The target is a Peptidase A2 domain-containing protein from Panagrolaimus.

Target sequence: MPLCRKILSFDQENVPKIMISPKINGKVFEFILDTGAFATMANKEVWEAIGKPYLHPSNRAVGGIGGHVLPLGRCRVSVEIHGKTSREWLYIIENGMMLFGRNWIDSLTIKIEH

Starting antibody Fv, with the heavy (H:) and light (L:) chains each numbered sequentially: VH: QVQLQQSGPDVVRPGVSVKISCKGSGYNITLPWAHWVKQSHAKSLEWIGVINPNDPNPKYNQKFKGKAAITVDKSSSTAYLELARLTSEDSAIYYCASGHDFFLFEYWGQGTSVTVSS VL: DIVLTQSPATLSVTPGDSVSLSCRASQTEDDLLHWYQQKSHESPRLLIKYAKVLESGIPSRFSGSGSGTDFTLSINSVETEDFGMYFCQQDIKWPATFGAGTKLELK

Computed backbone of the complex, before any changes:
């Protein structure tokens, strides 16, 4: 599985970012690959753009390197990266970073190169 | 209101092909995707595949690859299902379906009966 | 593919009875199961989404429950308009799959 690689140099405490661009319900979005996050999350604008799918209640905070927030909910989506498809949970947050987490890394068999 | 109107029933001989249409109105104008579902007398419901307006590459149930071809005409808001090399096993009612969630079938067409007879 | 096993195949009842229809999934995943009703000569109609959420416009006598691999559609006080086929459908994996259905019929 190909990776979208973009490294942004920050101060000594920042980790370089790897960018990845999944197709979600037919539309492509840019995410930060974050192995420190279990949940893949997107903002409300993405939720609207993919058809406003039903939001299931979620009572647990989600997040990664940037911290944890209580999501608006989670929705079931179709995800495609370079011909591989799966059904996945996408967590929707009011504001915050678009994170591609371990739930999608594992199920879509994303290879991370060193 | 989302409405899905399908083409009328068809009686065909074995070996030919048939093309079924599904015309959407209302909700389908902005975010349509069209699923196709087969209902045969001997089997319940089988999902055939889907086409999405933002990705004209249809996705198929592996069982129907080589049998089904799904296309869309965005200008007329119409999806099509073509069934090739028909046999009696293809005799069924074919539905188009859609909804806000990808695999949640909120809206169904009225169904198109295909009968393959000698 | 995920296999959905519905039981019973046929359920014969009298209007006013309360009934439960079973759907068992071959894999356990959250509440990723939907229920449809199909009356004779009609298209399927969504009743219950995500195991427990009643679709808008569906009478409150219908409800869904379940956990793990076992899901139930319940009808409280069956009415004559409820006779027909009932199908479950999973949203866990590609491809979407349906159960074989339960026929609800007049005793």
């Amino acid at each position: 599985m190909p990776l979208c690689r973009k490294i942004l140099s920050f101060d000594q405490e920042n980790v370089p970012k790897i960018m990845i661009s999944p197709k979600i319900n037919g539309k492509v979005f840019e995410f930060i690959l974050d192995t420190g996050a279990f949940a893949t999350m997107a903002n409300k604008e993405v939720w609207e753009a993919i058809g406003k799918p039903y939001l299931h209640p979620s009572n647990r905070a989600v997040g990664g390197i940037g911290g944890h927030v209580l999501p608006l909910g989670r929705c079931r989506v179709s995800v495609e990266i370079h011909g591989k498809t799966s059904r996945e949970w996408l967590y929707i947050i009011e504001n915050g970073m678009m994170l591609f987490g371990r739930n999608w890394i594992d199920s879509l068999t994303i290879k991370i190169e060193h | 209101q989302v409405q899905l109107q399908q083409s009328g029933p068809d009686v065909v001989r074995p070996g030919v092909s048939v093309k079924i249409s599904c015309k959407g109105s209302g909700y389908n104008i902005t975010l349509p995707w069209a699923h196709w579902v087969k209902q045969s007398h001997a089997k319940s419901l089988e999902w055939i595949g889907v086409i999405n307006p933002n990705d004209p590459n249809p996705k198929y149930n592996q069982k129907f690859k080589g049998k089904a071809a799904i296309t869309v005409d965005k200008s007329s808001s119409t999806a099509y299902l073509e069934l090739a090399r028909l046999t009696s096993e293809d005799s069924a009612i074919y539905y188009c379906a859609s909804g806000h969630d990808f695999f949640l079938f909120e809206y169904w067409g009225q169904g198109t009966s295909v009968t393959v007879s000698s | 593919d995920i296999v959905l096993t519905q039981s019973p195949a046929t359920l014969s009842v009298t209007p006013g009875d309360s009934v439960s229809l079973s759907c068992r999934a071959s894999q356990t995943e959250d509440d990723l199961l939907h229920w449809y009703q199909q009356k004779s000569h009609e298209s399927p109609r969504l009743l219950i989404k995500y195991a427990k959420v009643l679709e808008s416009g569906i009478p409150s006598r219908f409800s869904g429950s379940g956990s793990g691999t076992d899901f139930t559609l319940s009808i409280n006080s069956v009415e004559t308009e409820d006779f027909g086929m009932y199908f479950c459908q999973q949203d866990i994996k590609w491809p979407a799959t349906f159960g074989a259905g339960t026929k609800l019929e007049l005793k």

All structures and binding changes here are computational predictions, not measurements.

The first candidate, L:Val53Phe, leaves the antibody a weaker predicted binder than the starting design, which remains the baseline. The valine in CDR-L2 rests against Tyr54, in a target loop. Phenylalanine could in principle stack with that ring, but the variant has no reliable modelled pose, so crowding by the larger side chain is only a possibility.

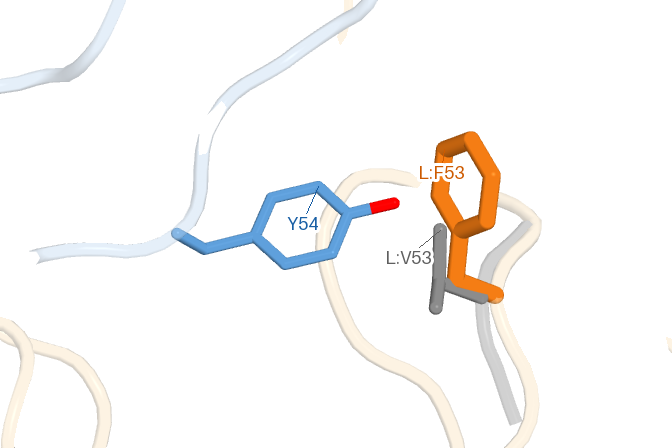
L:Val53Phe beside target Tyr54, with the old side chain in gray, the new one in orange and target residues in blue. The close-ups each come from a single predicted structure, whose polar contacts are dashed; the text follows the consensus of the predictions, so the two can differ.

Bearing L:Lys93Glu, the antibody is predicted to bind less strongly, and the mutation is dropped. The CDR-L3 lysine only grazes target Arg87. An acid would seem the better neighbor for arginine, but the new complex is too uncertain to show a salt bridge, and the contacts do not explain the loss.

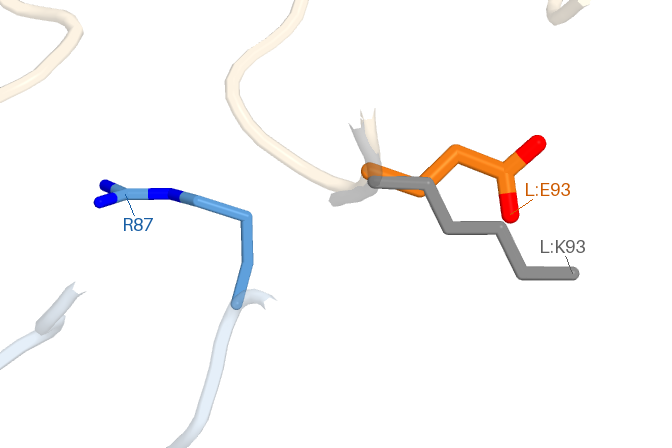
L:Lys93Glu beside target Arg87.

Together, H:Asn52Tyr, H:Asp101Ile and L:Asp91Gln weaken predicted binding, so the baseline stands. H:Asn52 in CDR-H2 hydrogen-bonds to the backbone of target Asn25. H:Asp101 in CDR-H3 lies against target Pro53 and bonds to the backbone of Tyr54, while L:Asp91 in CDR-L3 forms a salt bridge with target Arg87. Tyrosine changes the hydrogen-bonding geometry, isoleucine has no polar side chain, and glutamine has no charge. Any of these could matter, and no trustworthy pose is available to distinguish them.

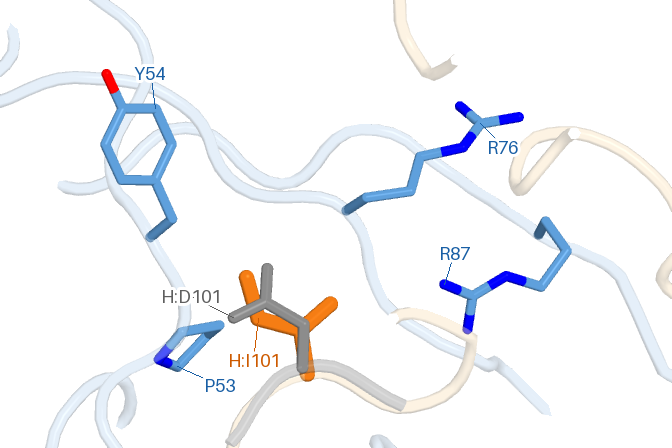
H:Asp101Ile, with the variant laid onto the earlier design's pose, near target Pro53, Tyr54, Arg76 and Arg87.

Predicted affinity is compromised by L:Val53Tyr, and valine stays. Its contact with target Tyr54 gives way to an arrangement that cannot be modelled with confidence. Since phenylalanine also loses ground, the likelier problem is the bulk of the ring, which an added hydroxyl does not remedy.

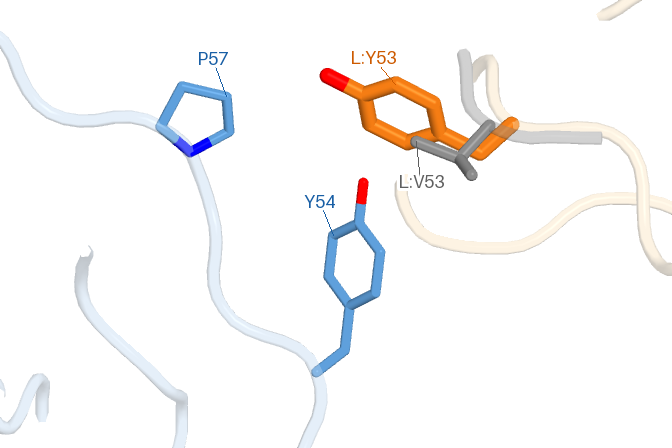
L:Val53Tyr near target Tyr54 and Pro57.

The candidate with L:Leu32Ile underperforms the baseline in the predictions and is set aside. This CDR-L1 leucine nestles against Arg76 and Trp89 on the target's strands. Isoleucine is equally large and hydrophobic but branches closer to the backbone, which suggests that shape matters here, although its placement is unresolved.

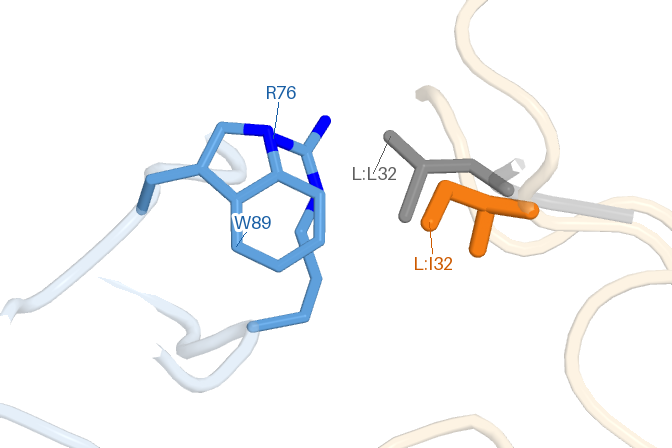
L:Leu32Ile beside target Arg76 and Trp89.

L:Lys93Trp leaves the antibody about as good a predicted binder as before, so lysine is retained. Where lysine brushes target Arg87, the broad indole lies against both Ser86 and Arg87. The position seems to tolerate bulk, but the extra contact brings no clear benefit.

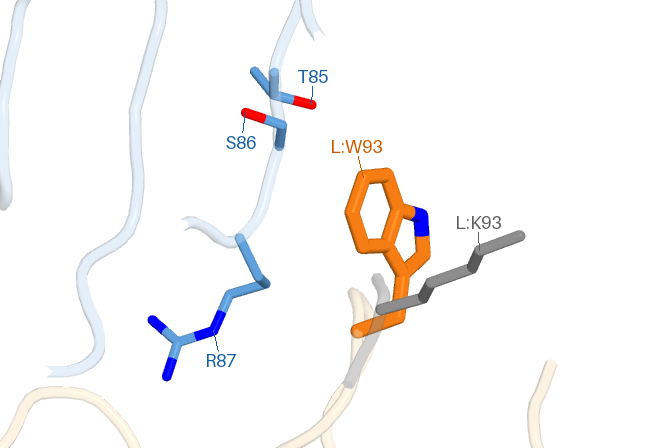
L:Lys93Trp alongside target Thr85, Ser86 and Arg87.

With L:Leu32Phe, the antibody is predicted to bind far more strongly, and this candidate becomes the baseline. Phenylalanine keeps leucine's contacts with target Arg76 and Trp89 and also reaches His56. A flat aromatic ring plausibly suits this patch of rings and a planar guanidinium group better than either branched aliphatic residue.

The interface also shifts elsewhere. H:Trp33 gains contact with target Ser78, and H:Asp55 with target Gly26. Meanwhile H:Lys59 loses its salt bridge to target Glu80, and H:Phe102 and H:Phe103 lose their packing against target Ser78 and Arg87, respectively. Some of the gain may therefore come from a reseating of the antibody.

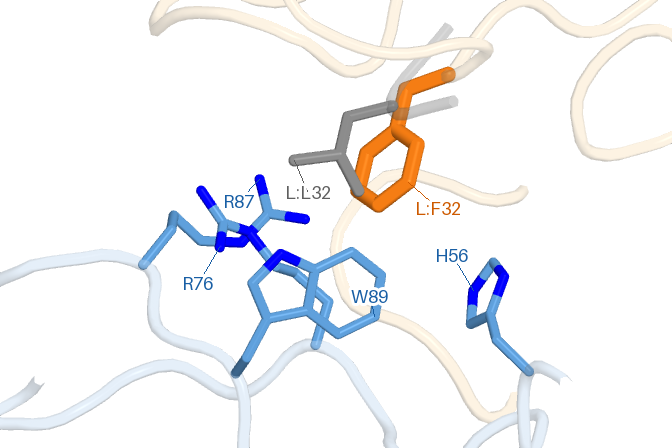
L:Leu32Phe among target His56, Arg76, Arg87 and Trp89.

H:His100Arg greatly weakens predicted binding and is discarded. The CDR-H3 histidine hydrogen-bonds to the backbone of target Gly51, whereas arginine lies against target Lys52 instead. Giving up a directional bond while bringing a positive side chain toward a lysine probably accounts for the loss.

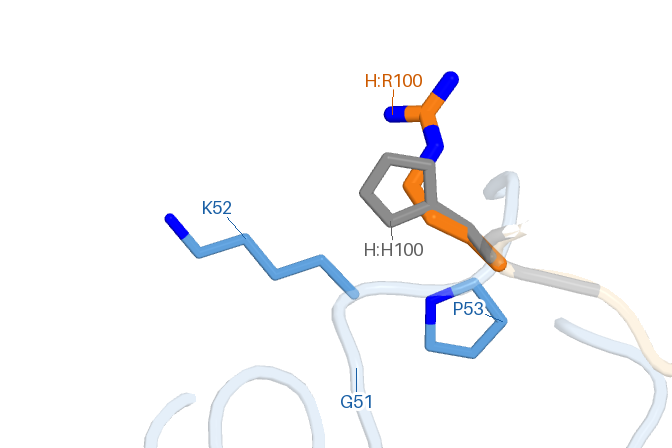
H:His100Arg beside target Gly51, Lys52 and Pro53.

Computed affinity is greatly improved by H:Phe102Met, which joins the baseline. The CDR-H3 phenylalanine presses against target Arg87, while methionine hardly meets it, so the contacts do not explain the gain. A slimmer, flexible side chain might let neighboring residues settle better, but that is conjecture.

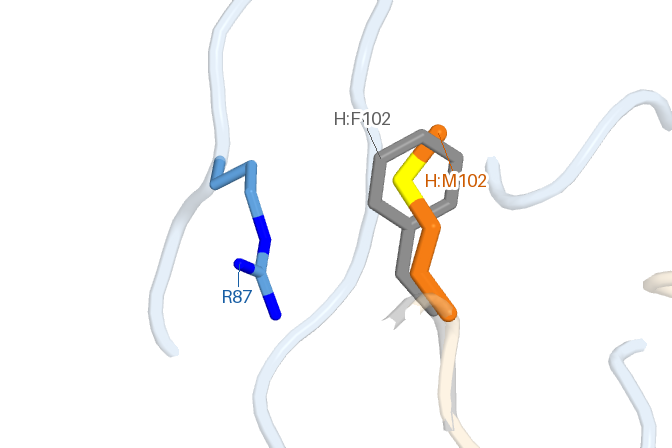
H:Phe102Met beside target Arg87.

The combination of H:Pro32Ile, L:Tyr50Lys and L:Asp91Glu is predicted to fall far below the baseline and is not kept. The CDR-H1 proline touches target Gly51, the CDR-L2 tyrosine sits against target Tyr54 and His56, and the aspartate pairs with target Arg87. The mutations remove a backbone constraint, exchange an aromatic face for a flexible cation and lengthen the acid. No dependable pose emerges, and the loss cannot be assigned to any one of them.

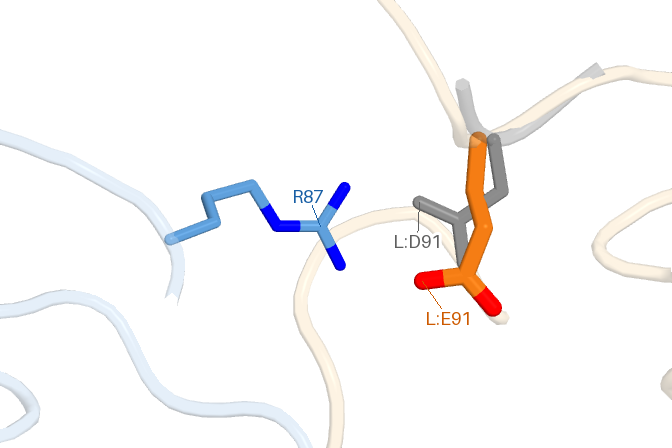
L:Asp91Glu near target Arg87, with the variant superimposed on the earlier design's pose.

H:Asn57Lys, L:Ile92Leu and L:Trp94Glu make the antibody a stronger predicted binder, and all three are carried forward. None of the replaced residues has a steady target contact by this stage, although the two in CDR-L3 did at the start. The new CDR-H2 lysine forms a salt bridge with target Glu80, while also approaching the like charge of target Lys23. L:Leu92 and L:Glu94 only skim target Arg87. The salt bridge is the most visible explanation, but its contribution is not isolated.

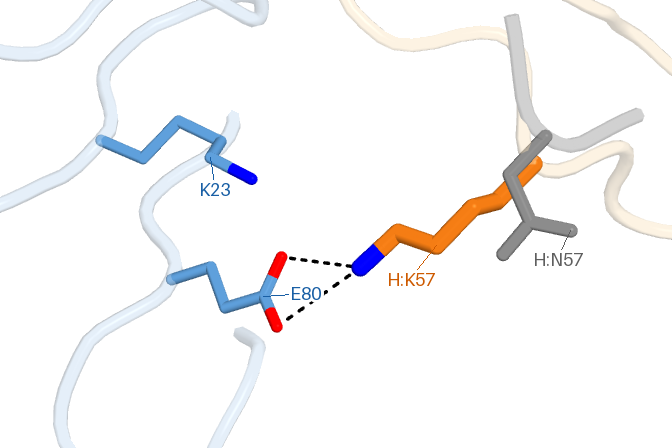
H:Asn57Lys near target Lys23 and Glu80.

Carrying H:Ile29Phe, the antibody is expected to bind with about the same strength, and isoleucine stays. Neither side chain at this CDR-H1 position engages the target consistently, so the added ring apparently has nothing to work with.

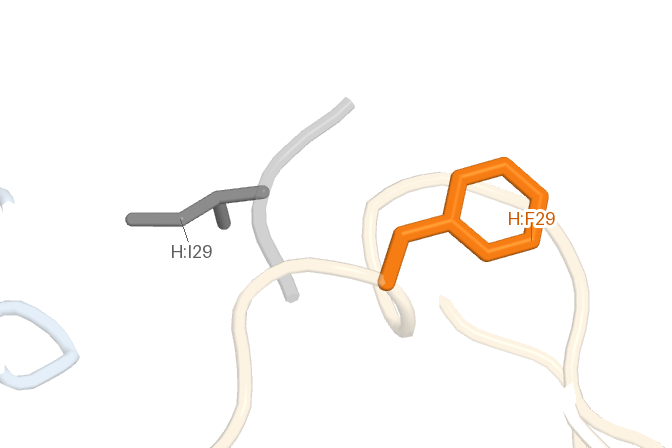
H:Ile29Phe, with the old binder laid onto the new pose and no target residue close enough to draw.

L:Asp91Arg sharply weakens modelled binding and is rejected. In the baseline, this aspartate holds target Arg87 through both a salt bridge and a backbone hydrogen bond. The variant cannot be placed reliably, but replacing an attractive charge pair with two bulky, like-charged side chains is a likely cause.

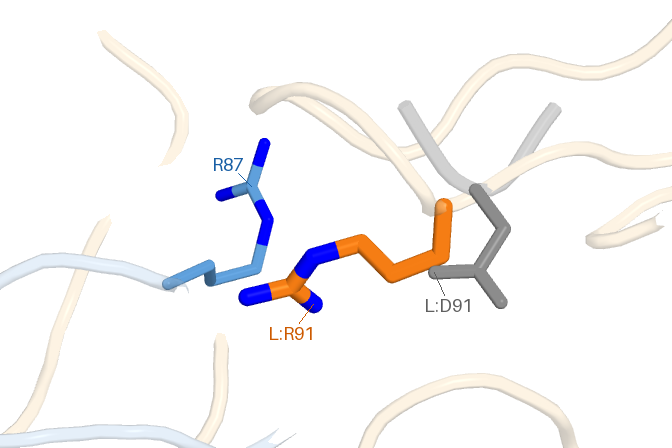
L:Asp91Arg beside target Arg87.

Predicted affinity is severely compromised by H:Trp33Asn, so tryptophan remains. Its indole in CDR-H1 spans target Asn25 and Ser78, linking a loop to a strand, while the small, polar asparagine finds no lasting contact. H:Lys57 also loses its bridge to target Glu80 and its proximity to Lys23, and H:His100 now touches target Gly51 without the hydrogen bond. A new contact between H:Met102 and target Asn25 does not compensate. The tryptophan appears to help position its neighbors as well as cover the target.

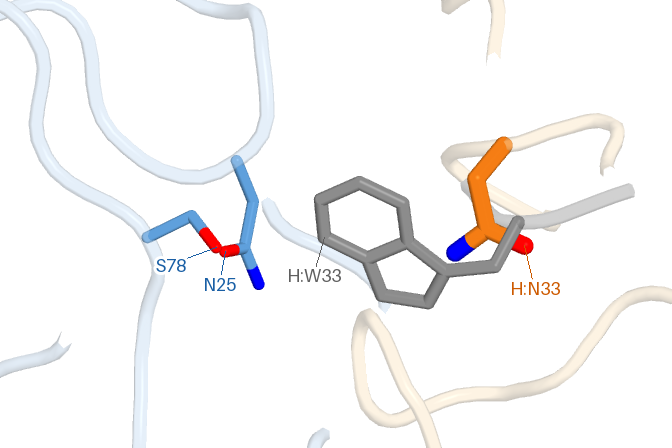
H:Trp33Asn near target Asn25 and Ser78.

The candidate combining H:Asn54Tyr, H:His100Asn and L:Phe32Leu trails the baseline in the predictions and is dropped. Tyrosine preserves the CDR-H2 contact with target Lys27, and H:Asn100 preserves the bond to the target's Gly51 backbone. The restored leucine touches target Trp89 but misses Arg76. Elsewhere, H:Met102 gains packing against target Arg87, while L:Asp91 loses its backbone hydrogen bond to that residue. A cost from removing the phenylalanine would agree with its earlier benefit, though the other mutations may contribute.

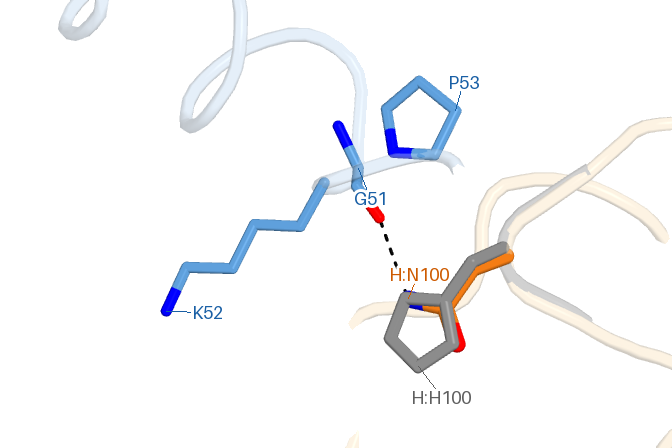
H:His100Asn beside target Gly51, Lys52 and Pro53.

H:Ile29Tyr, H:Trp33Phe and H:Asn54Leu leave a weaker predicted binder, and the baseline holds. H:Tyr29, like the isoleucine, has no stable target contact, and H:Leu54 meets target Lys27 as asparagine does. H:Phe33 retains target Asn25 but loses Ser78. The smaller ring may be unable to span both, although this combination does not test it alone.

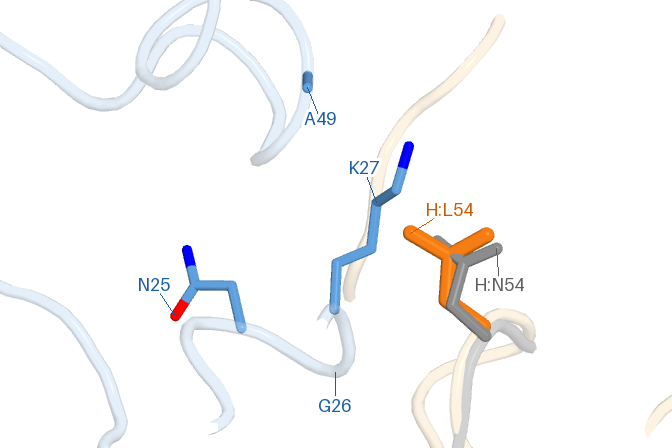
H:Asn54Leu near target Asn25, Gly26, Lys27 and Ala49.

The best design overall carries H:Asn57Lys, H:Phe102Met, L:Leu32Phe, L:Ile92Leu and L:Trp94Glu. It is predicted to bind far better than the starting antibody, with a confidently modelled interface.

Final sequence: VH: QVQLQQSGPDVVRPGVSVKISCKGSGYNITLPWAHWVKQSHAKSLEWIGVINPNDPKPKYNQKFKGKAAITVDKSSSTAYLELARLTSEDSAIYYCASGHDMFLFEYWGQGTSVTVSS VL: DIVLTQSPATLSVTPGDSVSLSCRASQTEDDFLHWYQQKSHESPRLLIKYAKVLESGIPSRFSGSGSGTDFTLSINSVETEDFGMYFCQQDLKEPATFGAGTKLELK

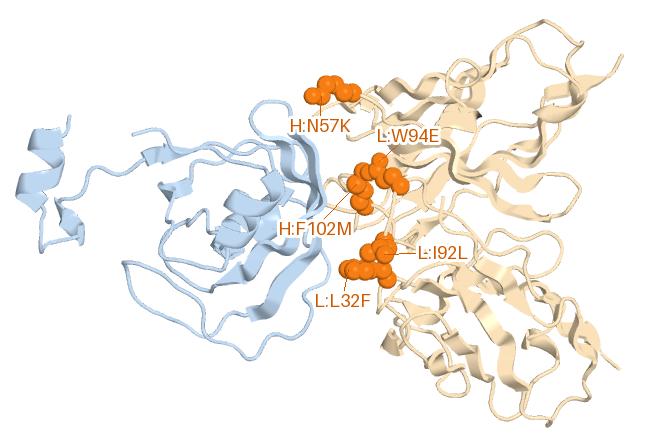
The final complex, with the target in pale blue, the binder in pale orange and side chains that differ from the start as orange spheres.

On this target's strands, the predictions favor an aromatic ring, L:Phe32, against Arg76 and Trp89, and a short acid, L:Asp91, against Arg87, which H:Phe103 also contacts. They favor the broad indole of H:Trp33 across target Asn25 and Ser78, and flexible H:Met102 over phenylalanine. A positive H:Lys57 facing target Glu80 is supported only in company with L:Leu92 and L:Glu94.

Along the target's loops, the favored design keeps polar residues that bond to the backbone: H:Asn52 to Asn25, H:His100 to Gly51 and H:Asp101 to Tyr54. Of these, only the histidine is tested alone. L:Lys49, L:Tyr50 and the compact L:Val53 surround target Tyr54.

The predictions argue against phenylalanine or tyrosine in place of L:Val53, isoleucine in place of L:Phe32, arginine in place of L:Asp91 or H:His100, glutamate in place of L:Lys93, and a small polar replacement for H:Trp33. Extra aromatic bulk at H:Ile29 or L:Lys93 offers no clear predicted gain.